Researcher: The target is a Flavobacterium type II toxin-antitoxin system toxin of the RelE/ParE family: MRKLEFSERSLKEIRNTVDYLKVKWSERISDNFLKELKRNIDLIQINPELFPISEFEGLRKCVVSKQTSVFFIIKNNIVYIVSVFDTRQNPNKIKELKL

The starting antibody Fv is: VH: EVQLVESGGGLVQPGGSLRLSCAASGFTFSSHYMNWVRQAPGKGLEWVGEIYSKSLSYTTHYAESVKGRFTISRDDSKNSLYLQMNSLKTEDTAVYYCARLSSGFPFTPNDNDRKSPWGQGTTVTVSS VL: DIVMTQTPLSLSVTPGQPASISCKSSQSVKLSWLYTGLNWVLQKPGQSPQRLIYEVSNRDSGVPDRFSGSGSGTDFTLKISRVEAEDVGVYYCMQDLSPPTFGQGTKLEIK

The two are predicted to dock like this:
Amino acid sequence: MRKLEFSERSLKEIRNTVDYLKVKWSERISDNFLKELKRNIDLIQINPELFPISEFEGLRKCVVSKQTSVFFIIKNNIVYIVSVFDTRQNPNKIKELKL
Amino acid sequence: EVQLVESGGGLVQPGGSLRLSCAASGFTFSSHYMNWVRQAPGKGLEWVGEIYSKSLSYTTHYAESVKGRFTISRDDSKNSLYLQMNSLKTEDTAVYYCARLSSGFPFTPNDNDRKSPWGQGTTVTVSS
Amino acid sequence: DIVMTQTPLSLSVTPGQPASISCKSSQSVKLSWLYTGLNWVLQKPGQSPQRLIYEVSNRDSGVPDRFSGSGSGTDFTLKISRVEAEDVGVYYCMQDLSPPTFGQGTKLEIK
């Protein structure tokens, strides 16, 4: 099983999404986001090559839900979670993904 | 080698202004959040503020003690972090460090991107 | 803001003996299953701070294995199994969730 690491970007994005969902919706909806995220991160960690290369060069994409996608890269047998994008936040943030 | 080097400290009167600089090298500066931390003489470490990377729109946060008086900015093309200090008070007297405090990493991390470097500090003295 | 409280604030240890420093946070420094943002930083006399431990228990590169971190929730501990003269300095716990905050520091002295 590959080692899993989260970028500073992804950690802050997850935290901002959790805070947004708690305030705008409910703690239950925030908890469901984290639960679905964990389920999909676990799938990535087990078999990351099953996920397609995204439109952003070098990044693979895992679609978690209609609102949430995970972007990651595999390097030196480590899975790097580069971004956790949620469309309920500003969609322009995805345009800043670079390699 | 990973380095952070602060400059711009000095003696200033209360109500004055100073601008500190921090030059970064040896890691992917543009991908990292950056922090200013200060230490008053004989005192502990106090977080001053942070600035995010471009991917989160360079968002800044400040300690309540400096909010409204201090402004953090960065220039990723110059690998430089800045702290503009206005309306200085005697209690702002401290050694100021730039540092990377987060445990995260950039998009394409390497060993240097996992470190938590601190600069050597620059001294600000606010005195009549 | 999350308040970090260290005990003791000062510690005098005979070389070769163990040392233990406690850090308590006013609220959880854990972001669910994902991350626990508790770190230990050492400032040796006349030097800049340096991180020793990140995410509760992970030693930074070059940190001797006599340093270990543990804890969960709001209660954390740094242990030094055999104190050496080079370990003198002020130890800070620090949480790196936004906004970051430091404990008051624990001054470690020999004898």

Modeller: All structures and outcomes here come from computation, not from experiment.

Researcher: Numbering sequentially along each chain, the first mutant is light-chain Leu34→Ile, in CDR-L1, where leucine touches target Phe6, Leu11 and Ile14. How does it bind compared with the start?

Modeller: It is predicted to bind far more tightly and becomes the best design so far. Isoleucine keeps target Phe6 and Ile14 but leaves Leu11, while heavy-chain Pro109 gains contact with target Ile73 and a backbone hydrogen bond to Lys75. Branching nearer the backbone may suit this hydrophobic patch and let the antibody settle better.

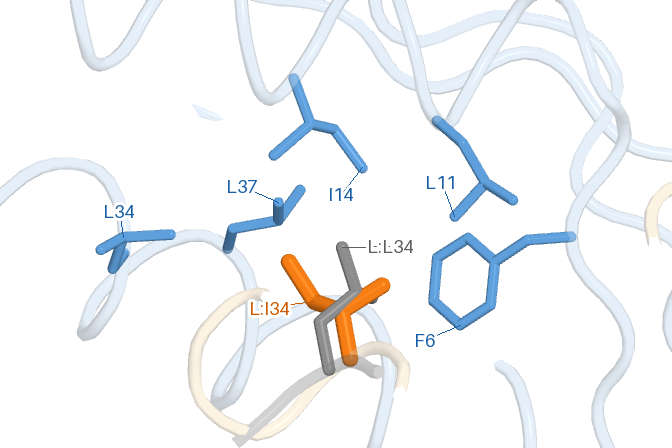
Light-chain Leu34→Ile near target Phe6, Leu11 and Ile14, with the old side chain gray, the new one orange and target residues blue. Throughout, dashed lines are the polar contacts of just the one model drawn; the text follows the consensus of the predictions, so the two can differ.

Researcher: Heavy-chain Tyr33, in CDR-H1, lies against target Glu8 and Lys12, with a backbone hydrogen bond to Glu8. What does Tyr33→Phe do to complex formation?

Modeller: Complex formation is predicted to be favoured, so this is carried forward. Phenylalanine preserves those contacts, heavy-chain Arg100 gains a salt bridge with target Glu8, and heavy-chain Leu56 meets target Arg9. Removing the hydroxyl may help the neighbouring residues fit around this helix.

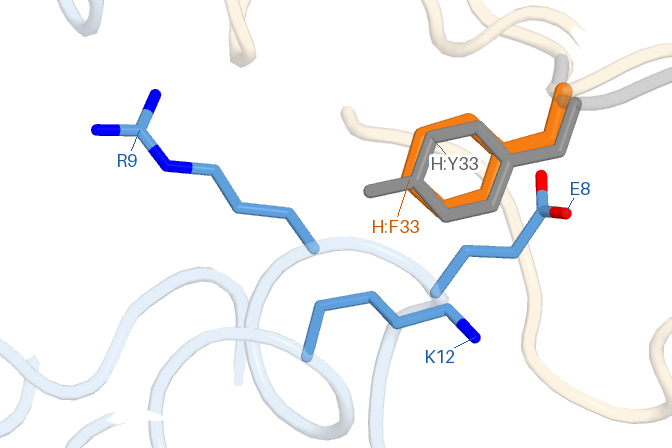
Heavy-chain Tyr33→Phe beside target Glu8, Arg9 and Lys12.

Researcher: In heavy-chain CDR-H3, Phe105 touches target Glu5, Phe6, Ser7 and Tyr80 and bonds backbone to backbone with Glu8, while heavy-chain Asn110 grazes target Lys75. With Phe105→Met and Asn110→Gln, would binding stay the same?

Modeller: Yes, predicted binding is about the same, and neither is kept. Methionine retains target Glu5, Tyr80 and the Glu8 bond, and adds a backbone bond to Phe6. Glutamine stays peripheral, and heavy-chain Arg100 loses its salt bridge. The gains and losses may cancel.

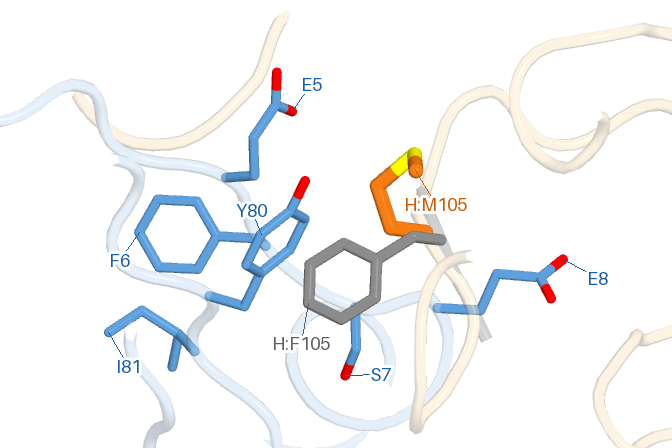
Heavy-chain Phe105→Met with target Glu5, Phe6, Ser7, Glu8 and Tyr80.

Researcher: How does heavy-chain Phe105→Thr compare, putting a small polar residue in place of that same ring?

Modeller: It is expected to bind much like the best design so far, which stands. The ring's packing and the heavy-chain Arg100 salt bridge go, but threonine's backbone bonds to target Phe6 and Glu8, and heavy-chain Arg114 hydrogen-bonds to target Tyr80. Backbone pairing may matter more here than side-chain bulk.

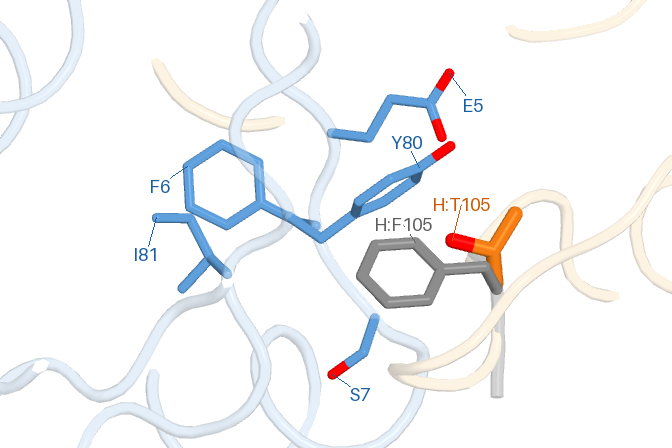
Heavy-chain Phe105→Thr near target Glu5, Phe6, Ser7 and Tyr80.

Researcher: What happens to the complex with heavy-chain Phe33→Tyr and Phe105→Asn, changing both residues that make backbone bonds to target Glu8?

Modeller: Its formation is predicted to be disfavoured, so both phenylalanines stay. The antibody shifts, and both positions lose those bonds. Tyrosine still touches target Glu8 and Lys12, and asparagine rests against target Tyr80 and Leu99. Tyrosine is already the poorer choice on its own, so asparagine's share is unclear.

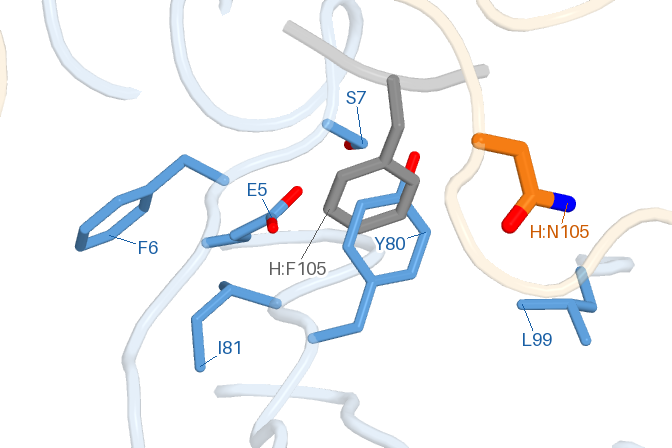
Heavy-chain Phe105→Asn among target Glu5, Phe6, Tyr80 and Leu99.

Researcher: Heavy-chain Ser31 in CDR-H1 only brushes target Glu8, whereas heavy-chain Phe107 in CDR-H3 sits against target Leu59, Val82, Leu97 and Leu99. Would Ser31→His with Phe107→Met leave binding unchanged?

Modeller: Roughly, yes, in the prediction, and neither is adopted. Histidine remains marginal, and methionine only skims target Val82 and Lys98. The contacts don't explain why losing that hydrophobic packing costs so little.

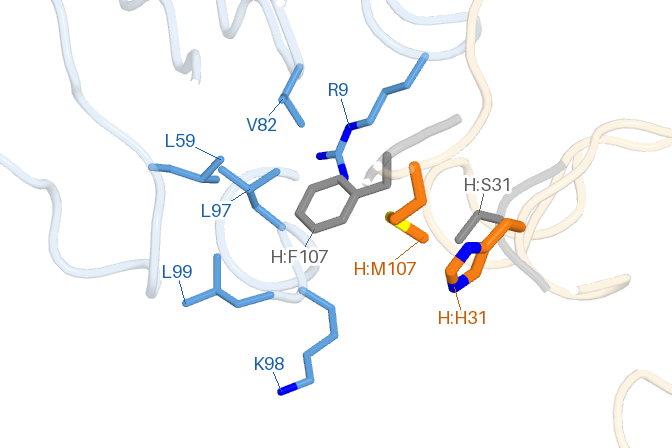
Heavy-chain Phe107→Met and Ser31→His, with target Leu59, Val82, Leu97, Lys98 and Leu99.

Researcher: Light-chain Trp33, in CDR-L1, nestles among target Phe6, Leu37, Lys38 and Ile41 and hydrogen-bonds to the backbone of target Leu34. How does the Trp33→Leu mutant bind?

Modeller: Far more weakly, by prediction, so tryptophan stays. Leucine scarcely reaches target Lys38, and nearby light-chain Ser32 and Ile34 lose target Leu34 and Ile14, respectively. Leucine is probably too small for this site, and its side chain cannot donate a hydrogen bond.

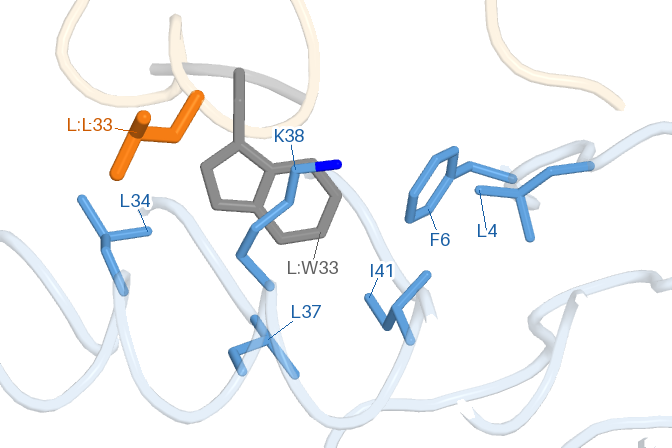
Light-chain Trp33→Leu amid target Phe6, Leu34, Leu37, Lys38 and Ile41.

Researcher: Heavy-chain Ser102, in CDR-H3, touches target Glu8. What is the effect of Ser102→Arg?

Modeller: It is predicted to leave complex formation essentially unaffected, and serine is retained. Arginine touches target Glu8 without forming a salt bridge, while that glutamate loses its bridge to heavy-chain Arg100 and its backbone bond to heavy-chain Phe105. Another positive charge here seems to bring no net benefit.

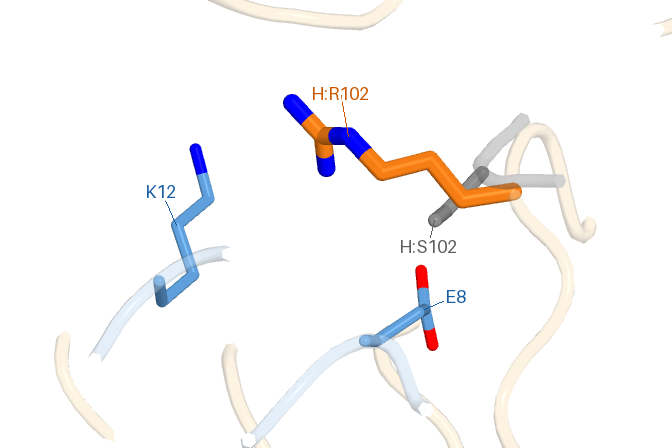
Heavy-chain Ser102→Arg beside target Glu8 and Lys12.

Researcher: In the same loop, heavy-chain Gly104 lies just within reach of target Phe6, Ser7, Glu8 and Leu11. If Gly104→Gln were the only difference, would binding hold steady?

Modeller: No, it is predicted to decrease, so glycine remains. Glutamine presses against target Glu8 and Leu11, but heavy-chain Phe105 loses its packing with target Phe6 and Ser7, and the heavy-chain Arg100 salt bridge breaks. Glycine's small size or flexibility may let the loop lie close.

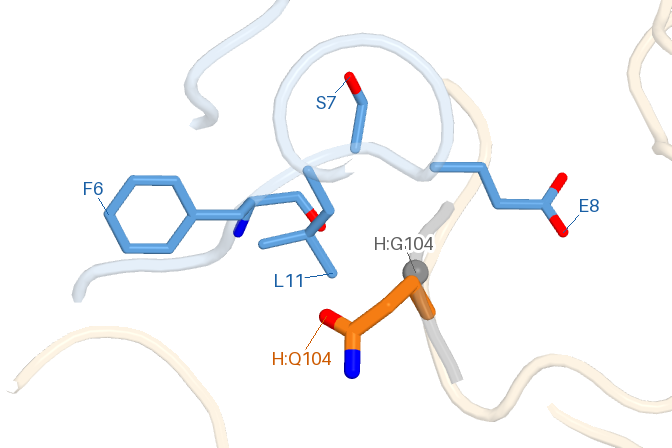
Heavy-chain Gly104→Gln with target Phe6, Ser7, Glu8 and Leu11.

Researcher: How does light-chain Trp33→Met compare, with a flexible chain replacing the ring between target Phe6 and the helix bearing Leu37?

Modeller: Its computed binding is far weaker, and it is set aside. The antibody cannot be placed reliably, so there are no new contacts to describe. Methionine presumably cannot replace the broad, rigid surface and hydrogen bond of tryptophan's indole ring.

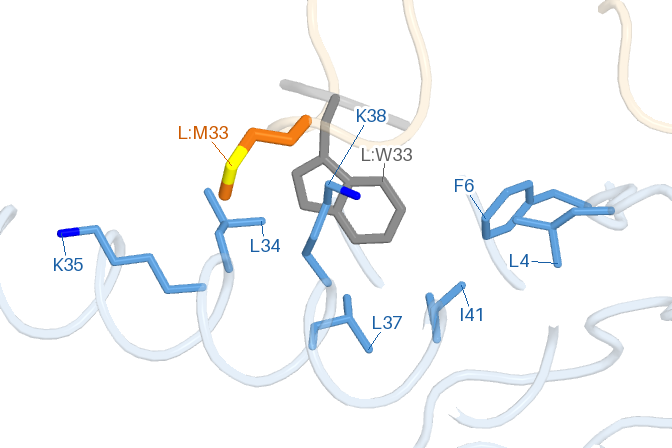
Light-chain Trp33→Met near target Phe6, Leu34, Leu37 and Ile41.

Researcher: And what does light-chain Trp33→Tyr do, offering that site a different aromatic hydrogen-bond donor?

Modeller: Complex formation is predicted to be strongly disfavoured, again with no trustworthy binding geometry, and tryptophan is kept. Being aromatic is apparently not enough. Tyrosine's ring is smaller, and its donor sits in a different place.

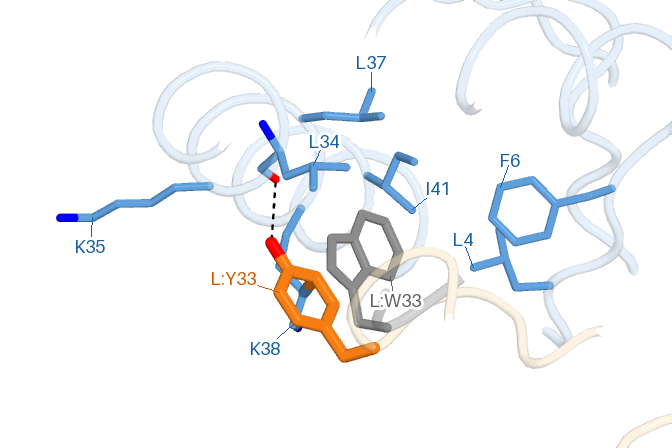
Light-chain Trp33→Tyr with target Phe6, Leu34, Lys38 and Ile41.

Researcher: Heavy-chain Phe107 touches the hydrophobic cluster around target Val82, and light-chain Leu31, in CDR-L1, touches target Ile14 and Arg15. Would binding be the same with Phe107→Trp and Leu31→Ser?

Modeller: No, it is expected to fall sharply, and both are dropped. The modelled arrangement is too uncertain to read contacts from. Tryptophan might crowd its site, or serine might give up useful packing, but neither is tested alone.

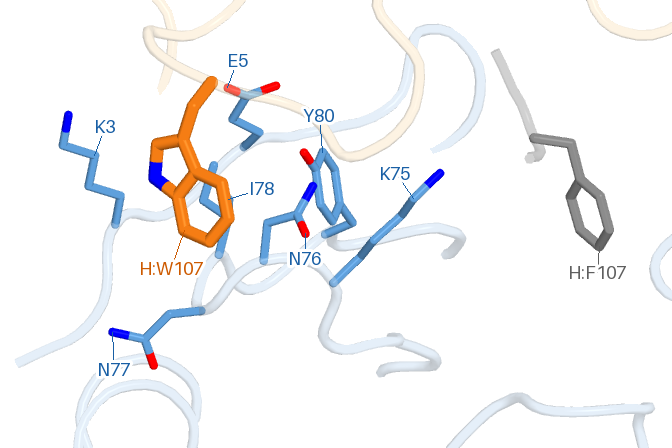
Heavy-chain Phe107→Trp, with the mutant overlaid on the earlier design's pose, near target Glu5, Lys75 and Tyr80.

Researcher: Heavy-chain Pro109, in CDR-H3, touches target Ile73 and Tyr80 and has a backbone bond to Lys75. Light-chain Pro99, in CDR-L3, makes no consistent target contact. How does a mutant with Pro109→Glu and Pro99→Leu bind?

Modeller: It is predicted to bind more tightly and becomes the best design so far. Glutamate lies against target Lys75, while the leucine still has no settled contact. Heavy-chain Phe107 now meets target Ile73 and Lys75, and heavy-chain Phe105 trades packing with target Phe6 and Ser7 for a backbone bond to Tyr80. Removing prolines may let the loops resettle, and glutamate may suit the lysine's charge, though no salt bridge appears. Neither substitution can be credited alone.

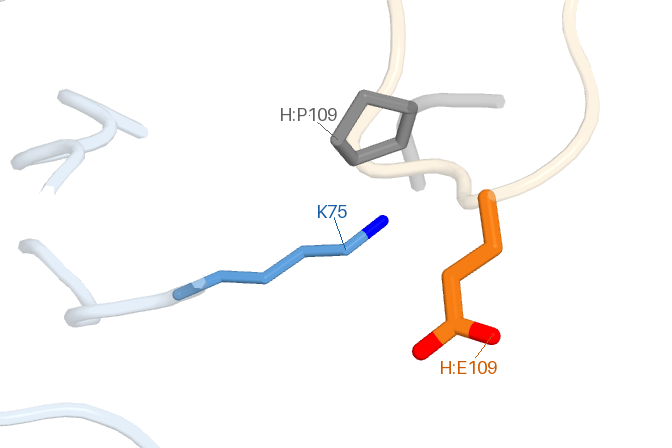
Heavy-chain Pro109→Glu beside target Lys75, with the old binder overlaid on the new pose.

Researcher: Light-chain Ile34 still touches target Phe6 and Ile14. What does going back with Ile34→Leu do in this setting?

Modeller: Complex formation is predicted to be disfavoured, so isoleucine stays. Leucine regains target Leu11, but light-chain Leu31 loses target Ile14 and light-chain Trp33 loses target Ile41. As in the first mutant, isoleucine seems to help through how other residues sit.

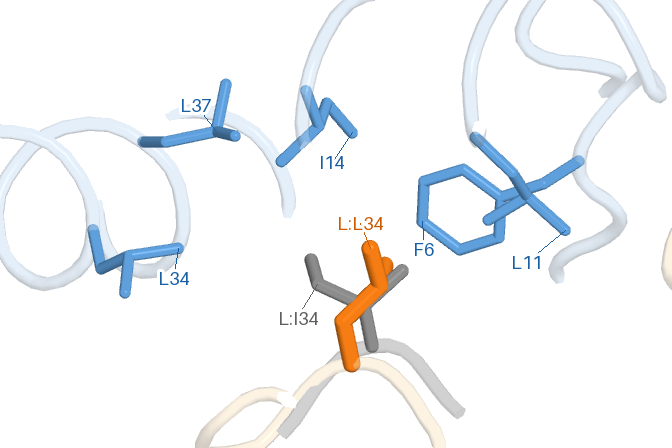
Light-chain Ile34→Leu near target Phe6, Leu11 and Ile14.

Researcher: Heavy-chain Leu56, in CDR-H2, touches target Arg9. Heavy-chain Phe107 now contacts target Ile73, Lys75, Tyr80 and Leu99, with a backbone bond to Tyr80. Would Leu56→Arg with Phe107→Val leave binding as it is?

Modeller: Yes, modelled binding is about level, and neither is carried forward. Arginine still touches target Arg9 despite their like charges. Valine keeps the packing except with target Leu99. Target Tyr80 loses its bonds to heavy-chain positions 105 and 107 but gains others to heavy-chain Thr108 and Arg114, which may compensate.

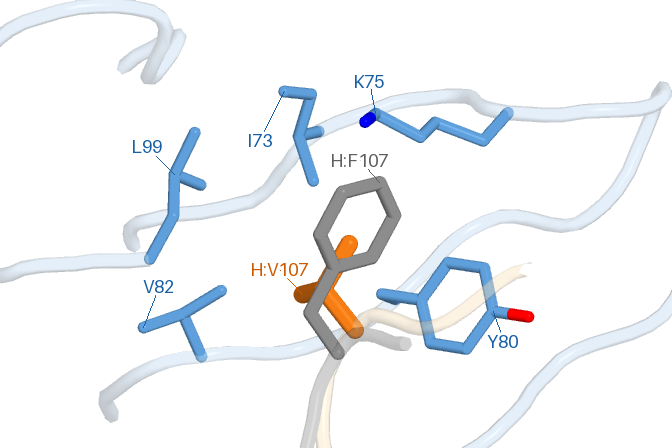
Heavy-chain Phe107→Val among target Ile73, Lys75, Tyr80 and Leu99.

Researcher: How do light-chain Trp33→Phe and Ile34→Leu fare together, changing adjacent residues that both touch target Phe6?

Modeller: The mutant is predicted to bind far more weakly and is discarded. Leucine holds target Phe6 and Ile14. Phenylalanine keeps target Leu37, Lys38 and Ile41 but loses Phe6 and the bond to target Leu34. Leucine alone gives a smaller drop, which suggests that losing the indole adds to the cost.

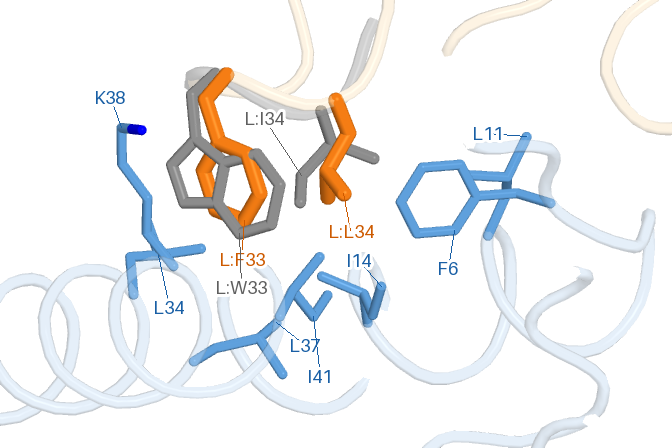
Light-chain Trp33→Phe and Ile34→Leu with target Phe6, Ile14, Leu34, Leu37, Lys38 and Ile41.

Researcher: What does heavy-chain Phe107→Leu do, where the ring meets target Ile73, Lys75, Tyr80 and Leu99?

Modeller: Complex formation is predicted to be largely unaffected, and phenylalanine remains. Leucine reproduces those contacts and the backbone bond to target Tyr80, so an aromatic ring seems unnecessary here.

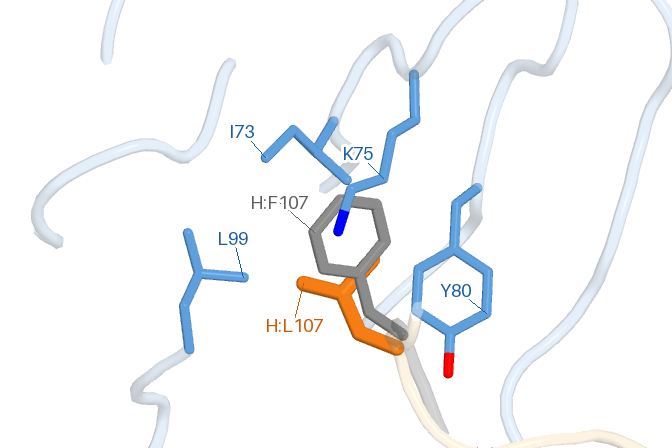
Heavy-chain Phe107→Leu beside target Ile73, Lys75, Tyr80 and Leu99.

Researcher: Which design is best overall?

Modeller: The one combining heavy-chain Tyr33→Phe and Pro109→Glu with light-chain Leu34→Ile and Pro99→Leu. It is predicted to bind far better than the start, with a confidently modelled interface. Its sequence is: VH: EVQLVESGGGLVQPGGSLRLSCAASGFTFSSHFMNWVRQAPGKGLEWVGEIYSKSLSYTTHYAESVKGRFTISRDDSKNSLYLQMNSLKTEDTAVYYCARLSSGFPFTENDNDRKSPWGQGTTVTVSS VL: DIVMTQTPLSLSVTPGQPASISCKSSQSVKLSWIYTGLNWVLQKPGQSPQRLIYEVSNRDSGVPDRFSGSGSGTDFTLKISRVEAEDVGVYYCMQDLSLPTFGQGTKLEIK

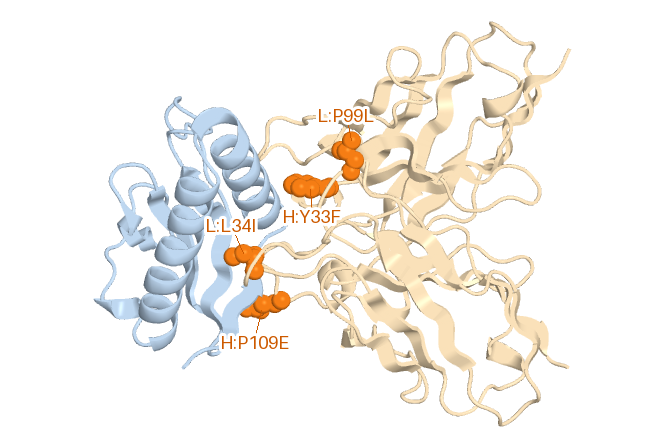
The final complex, with the target pale blue, the binder pale orange and side chains that differ from the start as orange spheres.

Researcher: What does this target want from a binder?

Modeller: Above all, the predictions favour a close hydrophobic fit around target Phe6 and the adjoining helices. That means tryptophan at light-chain 33, supplying broad packing and a hydrogen bond, and isoleucine over leucine at light-chain 34. Against target Glu8 and Lys12 they favour phenylalanine over tyrosine at heavy-chain 33. In the best model, heavy-chain Arg100 and Arg114 also form salt bridges with target Glu8 and Glu5, respectively.

Along the target's strands, the predictions are more permissive. Heavy-chain 105 accepts methionine or threonine with backbone pairing intact, and heavy-chain 107 accepts smaller hydrophobic residues. Heavy-chain Glu109 and light-chain Leu99 are favoured as a pair.

They weigh against replacing light-chain Trp33, putting glutamine's bulk at heavy-chain Gly104, combining heavy-chain Tyr33 with Asn105, and pairing heavy-chain Trp107 with light-chain Ser31.